Biochemist: The target is a TNase-like domain-containing protein from Thermus, or possibly one domain of it: MRFRFGIVLAFLLLAKAQVPLPGPLYGPLRAKEFLPPNLVVLESGHRLLLGGVEFPHWGDGRYLQAQLRRRSLDPKAFAHRASESLLCVGRTEEEVYLELEPVEGQGFLAHLFVRQRESQEYLLDRPLFAYQGFSLDHLGLLWVRTGCAWAAPTGRYAGLLREAEEAARREGRGIWRP

The starting design is a 73-residue minibinder: SEMKEVIEKLEEVRKKKTLEELKKNPEFKELIRKLFALLILKLVNGDDEDDEDAQEAKELLREMMRAFFKFSQ

Folding the sequences together gives this model.
């Protein structure tokens, strides 16, 4: 007897993360530099902490060890895949749109969006965000979905980031390759 | 050292090619993968701080990351 079938189905549909409306977007802007794990420098000189994502910290061994421990990843196996995070990042050279998400206490987390491009990335199941006559990709979400970065799932996109990382892991993408 | 040899090969390949050519170059990609693997192993063992080649590798990878940010131009 399936007394809870409807509830289970609805729960499974809710387990597919809700797509939030972004806050106000500022732009277009251009990024100049990225420093791991989540720092972007705009051409304006502004330094922003990206929300919801972490790149492997190839400049700080203690930080990197902690990142790997939190994820139960073997350092030697990971070393064979680490360059995937470098080879993925070209999308940040495009014009970006910036959302600043307030965090409890002080400060903001930055979310970068880029215009959707026709590329092999269009084959990935992911949400797109409508913006004044065109569609945007959430750049951090795209990086996690492609295995270029790890999810650090906090803030308004946390559910989507978890879902994207689970999919990237199942599919063996980027830093999740065997 | 093996790391120094990889850095030298990377600099030689990088000097002679455009970013577009480097993106598609299998030799370049393999050298990047090897350099990252060597550096990650030093980082996780705590052997990087007093290693001049490891510091040079970090600088080179930062330069490559910056170039890849400009890849679509």
């Amino acid at each position: 007897m399936r007394f809870r079938f409807g509830i289970v189905l609805a729960f499974l549909l809710l387990a597919k993360a809700q797509v939030p409306l972004p806050g106000p977007l500022y732009g277009p802007l251009r990024a100049k530099e990225f420093l791991p794990p989540n720092l972007v420098v705009l051409e304006s000189g502004h330094r922003l902490l990206l929300g919801g994502v972490e790149f492997p910290h190839w400049g700080d061994g203690r930080y990197l060890q902690a990142q790997l421990r939190r994820r139960s990843l073997d350092p030697k196996a990971f070393a064979h895949r680490a360059s995937e995070s470098l080879l993925c990042v070209g999308r940040t050279e495009e014009e970006v749109y910036l959302e600043l998400e307030p965090v409890e206490g002080q400060g903001f987390l930055a979310h970068l969006f880029v215009r959707q491009r026709e590329s092999q990335e269009y084959l990935l199941d992911r949400p797109l965000f409508a913006y004044q006559g065109f569609s945007l990709d959430h750049l951090g979400l795209l990086w996690v979905r492609t295995g270029c970065a790890w999810a650090a799932p906090t803030g308004r996109y946390a559910g989507l980031l978890r879902e994207a990382e689970e999919a990237a892991r199942r599919e063996g993408r980027g830093i999740w390759r065997p | 050292s093996e790391m120094k040899e990889v850095i030298e090969k990377l600099e030689e390949v990088r000097k002679k090619k455009t970013l577009e050519e480097l993106k598609k170059n299998p030799e370049f990609k393999e050298l990047i993968r090897k350099l990252f693997a060597l550096l990650i192993l030093k980082l996780v063992n705590g052997d990087d701080e007093d290693d001049e080649d490891a510091q040079e590798a970090k600088e080179l990878l930062r330069e490559m990351m910056r170039a890849f940010f400009k890849f679509s131009q």

Where does it sit?

Structural biologist: Every structure and outcome here is a computed prediction, untested by experiment. Binder helices 3 and 4 cover a largely hydrophobic patch that includes target Trp58, Leu64, Ala79, Ala82 and Leu86. Beside it runs a target strand bearing Glu33, Phe34 and Leu35.

Biochemist: The first step mutates the binder with p.Leu41Lys + p.Lys58Met + p.Ala67Leu. What happens?

Structural biologist: Computed binding goes down sharply, so the start remains the working design. Originally, Leu41 rests on target Lys76 and Ala79, Lys58 meets target Gly59, and Ala67 grazes target Glu93. The variant cannot be placed reliably. A new lysine near target Lys76 might be repelled, but no mutation can be singled out.

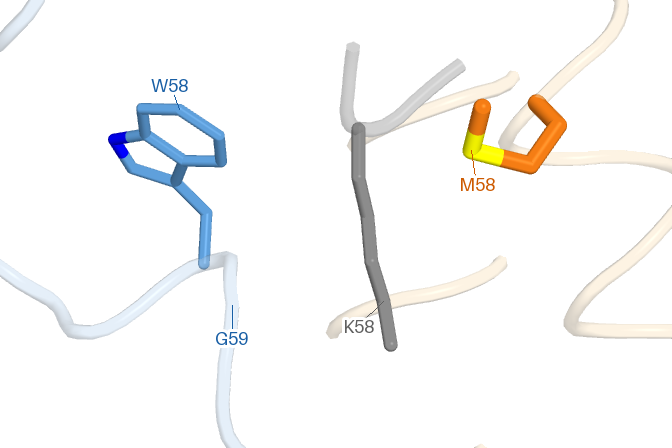
Binder p.Lys58Met, overlaid on the earlier pose near target Trp58 and Gly59, with the old side chain gray, the new orange and target residues blue. Here and below, any dashes link polar atoms that lie close in one sampled model; only those that persist from model to model count as bonds in the text.

Biochemist: What about p.Val44Met, in helix 3?

Structural biologist: Predicted binding is essentially unchanged, and valine stays. It touches target Leu64 and Pro75, with a backbone hydrogen bond to target Gln65. Methionine adds packing against target Gly61 and Gln65 but loses that bond, perhaps an even trade.

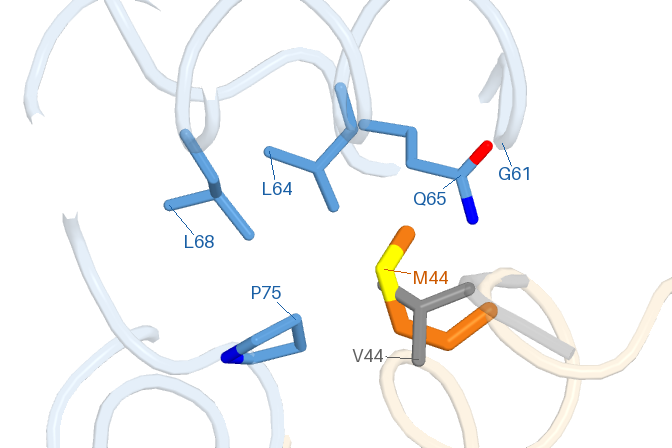
Binder p.Val44Met among target Gly61, Leu64, Gln65 and Pro75.

Biochemist: And p.Met64Glu + p.Phe68Asn + p.Ser72Asn?

Structural biologist: The set is predicted to be harmless, but is not kept. The old residues only brush the target around Leu86, Val89 and Glu93, and their polar replacements make no lasting contact. There seems to be little to lose here in this pose.

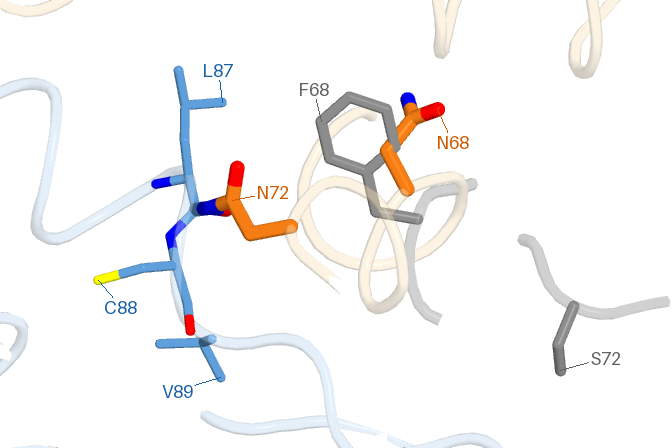
Binder p.Phe68Asn + p.Ser72Asn near target Leu87, Cys88 and Val89, with the old binder overlaid on the new pose.

Biochemist: How does p.Ile32Val + p.Phe36Met fare?

Structural biologist: It is a better predicted binder and becomes the working design. In helix 3, residue 32 moves from target Leu86 to Leu87, while flexible Met36 keeps the ring's partners, target Trp58, Ala82, Ser83 and Leu86. Binder Lys29 also reaches target Leu87, and binder Arg33 gains a salt bridge to target Glu84. Slimmer side chains may let the helix settle differently, though the credit belongs to the pair.

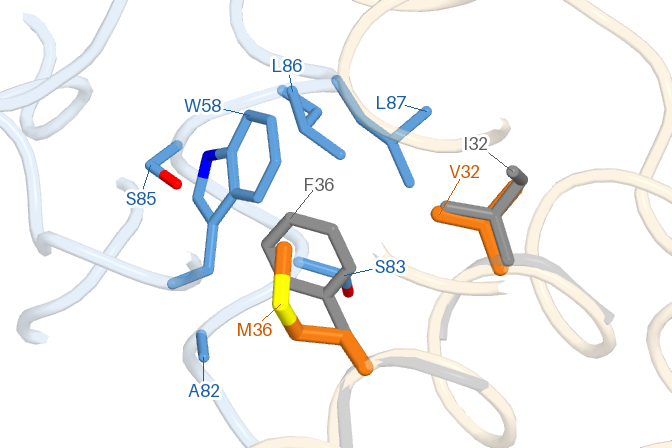
Binder p.Ile32Val + p.Phe36Met beside target Trp58, Ala82, Leu86 and Leu87.

Biochemist: What comes of p.Met64Ile + p.Met65Gln + p.Phe69Leu?

Structural biologist: The modelled interaction gets stronger, and all three carry forward. Residue 64 has no stable contact before or after. Its helix 4 neighbour Gln65 keeps target Leu86 and exchanges target Phe34 for Val89. In the following loop, Leu69 retains target Glu33, Phe34 and Thr92, trading Ala31 and Trp143 for Val89. These exchanges don't clearly explain the gain.

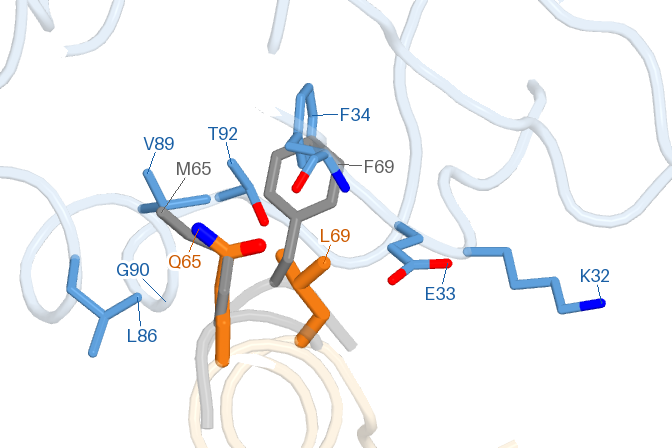
Binder p.Met65Gln + p.Phe69Leu with target Glu33, Phe34, Leu86, Val89 and Thr92.

Biochemist: Then p.Gln65Phe?

Structural biologist: It is predicted to impair binding, so glutamine stays. Where Gln65 touches target Leu86 and Val89, the ring reaches target Phe34, Leu35, Pro36, Phe55, Trp58 and Leu86. Meanwhile binder Val44 leaves target Leu64. Despite its broad contact, the extra bulk may disturb the fit elsewhere.

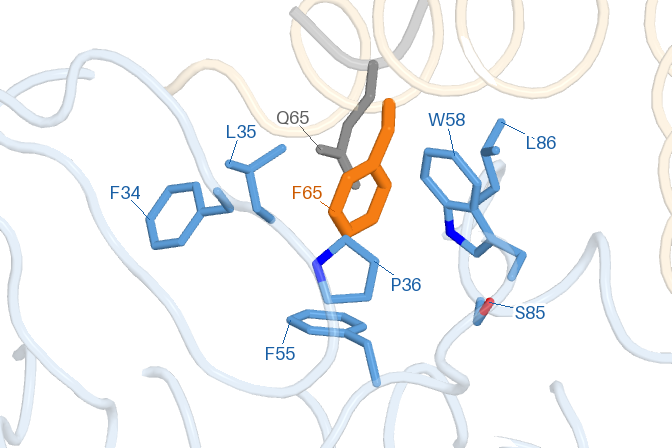
Binder p.Gln65Phe among target Phe34, Pro36, Phe55, Trp58 and Leu86.

Biochemist: What does p.Arg62Tyr do in helix 4?

Structural biologist: Computed binding goes down, and the mutation is dropped. Arg62 forms a salt bridge with target Glu33 and lies against target Leu35 and Trp58. Tyrosine keeps only the tryptophan contact, suggesting that this spot suits a long, positively charged side chain.

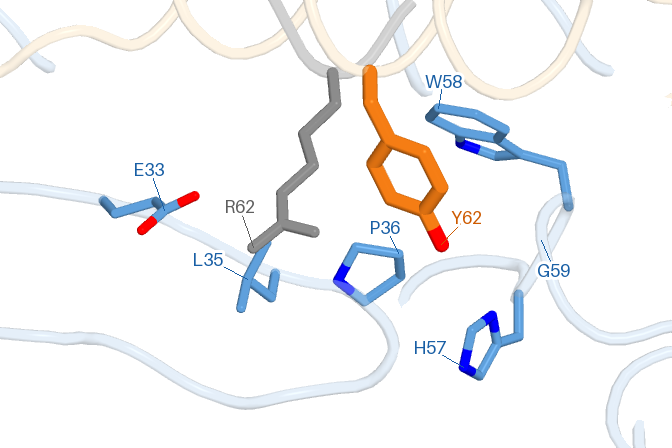
Binder p.Arg62Tyr near target Glu33, Leu35 and Trp58.

Biochemist: And p.Ala37Lys + p.Arg62Gln + p.Arg66Ile?

Structural biologist: That is a much poorer predicted binder, so the working design stands. Gln62 replaces the salt bridge with hydrogen bonds to target Glu33 and the Phe34 backbone. Ile66 still touches that glutamate, and Lys37 adds target His80 to alanine's contact with Ala79. Removing both positive charges beside an acid is a plausible cause, though the lysine could contribute.

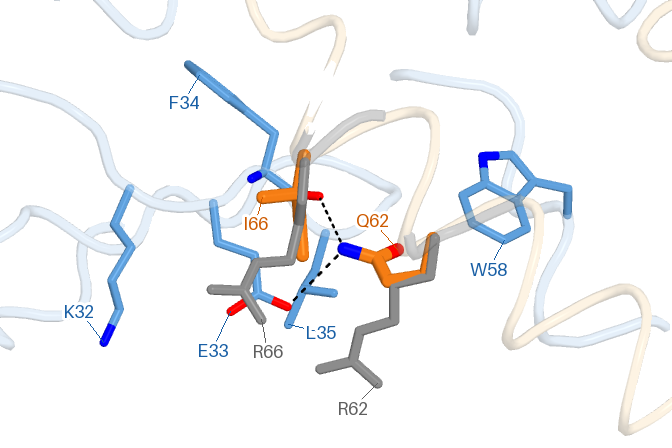
Binder p.Arg62Gln + p.Arg66Ile beside target Glu33, Phe34, Leu35 and Trp58.

Biochemist: How about p.Ile40Trp + p.Phe71Pro?

Structural biologist: The modelled interaction gets weaker, and neither is kept. Ile40, in helix 3, sits against target Trp58, Leu64, Ala79 and Ala82. Tryptophan loses the first, reaches target Pro56, Leu68 and Phe78, and hydrogen-bonds to the target's Pro75 backbone. Binder Val44 loses its own hydrogen bond, which hints at crowding. Residue 71 scarcely meets the target either way, but proline's effect cannot be separated out.

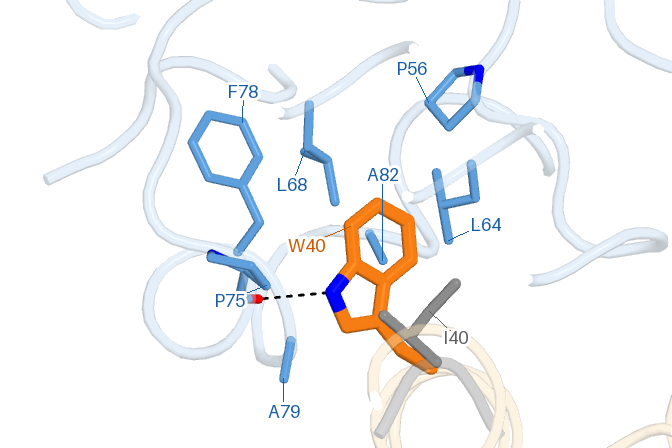
Binder p.Ile40Trp among target Pro56, Leu64, Leu68, Pro75 and Phe78.

Biochemist: What about p.Phe71Tyr alone?

Structural biologist: Computed binding holds about level, and phenylalanine remains. This loop residue goes from skimming target Glu93 to resting on it, a contact that apparently adds little.

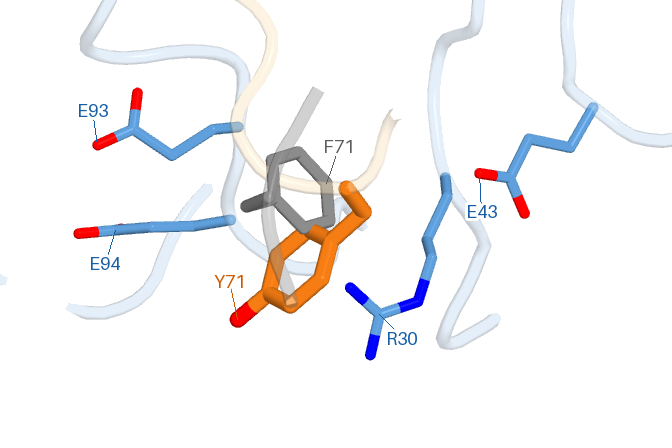
Binder p.Phe71Tyr near target Arg30, Glu93 and Glu94.

Biochemist: The next step is p.Leu39Ser + p.Arg62Ile. What follows?

Structural biologist: The pair is predicted to be very harmful and is discarded. No dependable pose emerges, so the new contacts are unknown. Isoleucine cannot reproduce arginine's salt bridge to target Glu33. Leu39 only grazes target Trp58, although serine there might also destabilize helix 3.

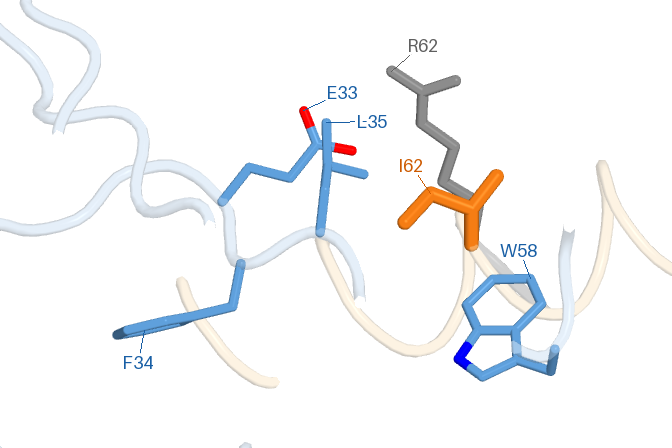
Binder p.Arg62Ile, overlaid on the earlier pose near target Glu33, Leu35 and Trp58.

Biochemist: And p.Ile40Val?

Structural biologist: Computed binding goes up, making this the working design. Valine keeps target Leu64 and Ala79 while exchanging Trp58 and Ala82 for Pro75 and Phe78. Farther away, binder Lys23, Lys29 and Arg33 gain contacts with target Val89, Leu87 and Ser83, respectively, though some others lapse. A smaller hydrophobic residue probably lets helix 3 seat better, consistent with the earlier tryptophan result.

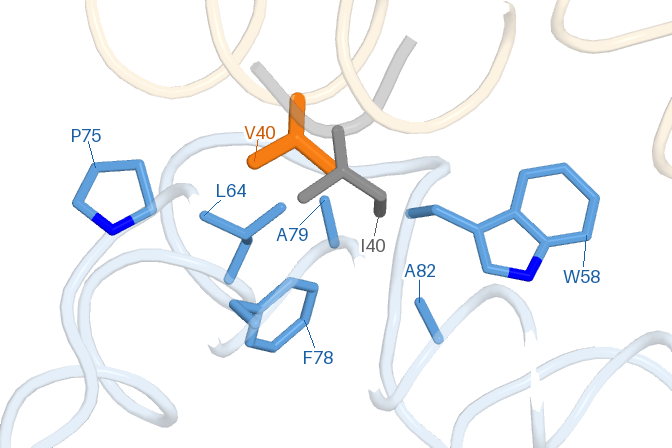
Binder p.Ile40Val among target Leu64, Pro75, Phe78 and Ala79.

Biochemist: What happens with p.Lys58Asn + p.Phe68Val?

Structural biologist: They are predicted to impair binding and are left behind. Residue 58 moves from target Gly59 to Trp58, hydrogen-bonding to its backbone. Phe68 by now lies on target Leu87 and shares a backbone hydrogen bond with target Gly90, whereas valine merely touches that glycine. The whole pose shifts. The ring may matter more than it did earlier, but either mutation could be responsible.

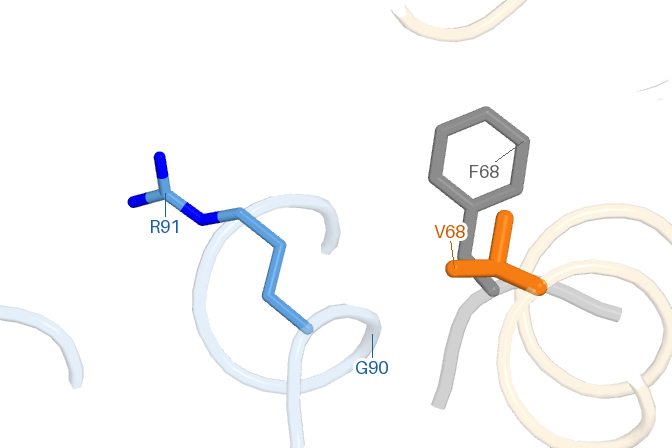
Binder p.Phe68Val near target Gly90 and Arg91, with the old binder overlaid on the new pose.

Biochemist: How does p.Val32Ala fare?

Structural biologist: The modelled interaction gets far weaker, so valine stays. Val32 presses against target Leu87, while alanine only brushes target Ser83. Binder Lys23 also loses target Val89. A lone methyl group seems too short to maintain the hydrophobic contact at this end of helix 3.

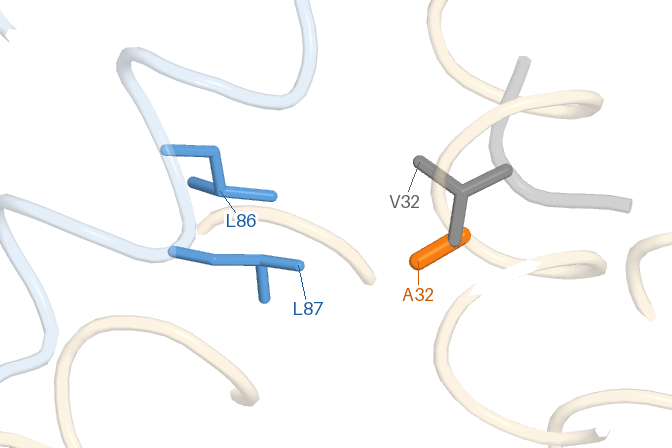
Binder p.Val32Ala beside target Leu86 and Leu87.

Biochemist: And p.Leu61Gln + p.Arg66Leu + p.Gln73Leu?

Structural biologist: Computed binding goes down steeply, and none is kept. Gln61 still meets target Trp58 and Leu86, but brings a polar amide to those hydrophobic partners. Arg66 currently forms a salt bridge with target Glu33, which leucine can only touch. The previously free residue 73 gains target Val89 and a backbone hydrogen bond to target Arg117. The lost charge and added polarity may outweigh those gains.

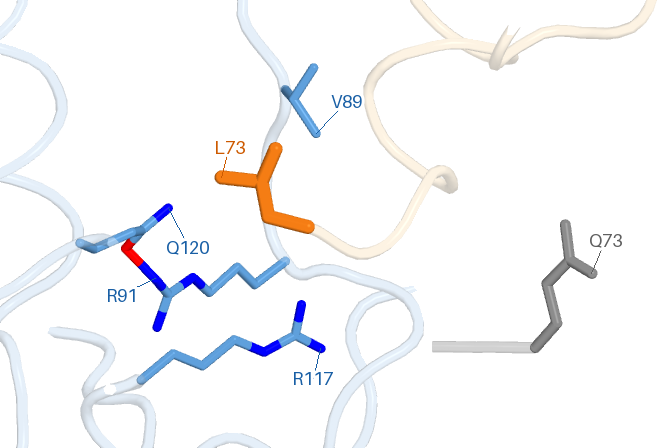
Binder p.Gln73Leu near target Val89 and Arg117, with the old binder overlaid on the new pose.

Biochemist: Which design comes out best overall?

Structural biologist: The one carrying p.Ile32Val + p.Phe36Met + p.Ile40Val + p.Met64Ile + p.Met65Gln + p.Phe69Leu. It is a far better predicted binder than the start, with a confidently modelled interface. Its sequence is: SEMKEVIEKLEEVRKKKTLEELKKNPEFKELVRKLMALLVLKLVNGDDEDDEDAQEAKELLREIQRAFLKFSQ

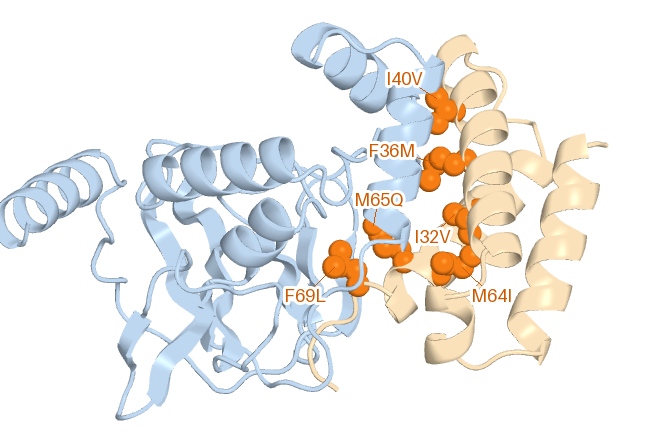
The final complex, with the target pale blue, the binder pale orange and side chains that differ from the start as orange spheres.

Biochemist: So what does this target want from a binder?

Structural biologist: The predictions favor moderately sized hydrophobic side chains along helix 3: Val32 on target Leu87, Met36 on target Trp58, Ala79 and Ala82, and Val40 on target Leu64, Pro75 and Phe78. Along helix 4 and the loop beyond, they favor Leu61 on target Trp58 and Leu86, Gln65 on target Leu86, Phe68 on target Leu87 and Leu69 on target Phe34, though several of these are assessed only in combination. They also favor arginines at binder positions 62 and 66. In the final model, the first lies on target Leu35 and the second pairs with target Glu33.

They argue against removing those charges, shrinking binder position 32 to alanine, or placing a large aromatic at 65 and probably at 40. A side chain that touches more of this target does not necessarily improve predicted binding.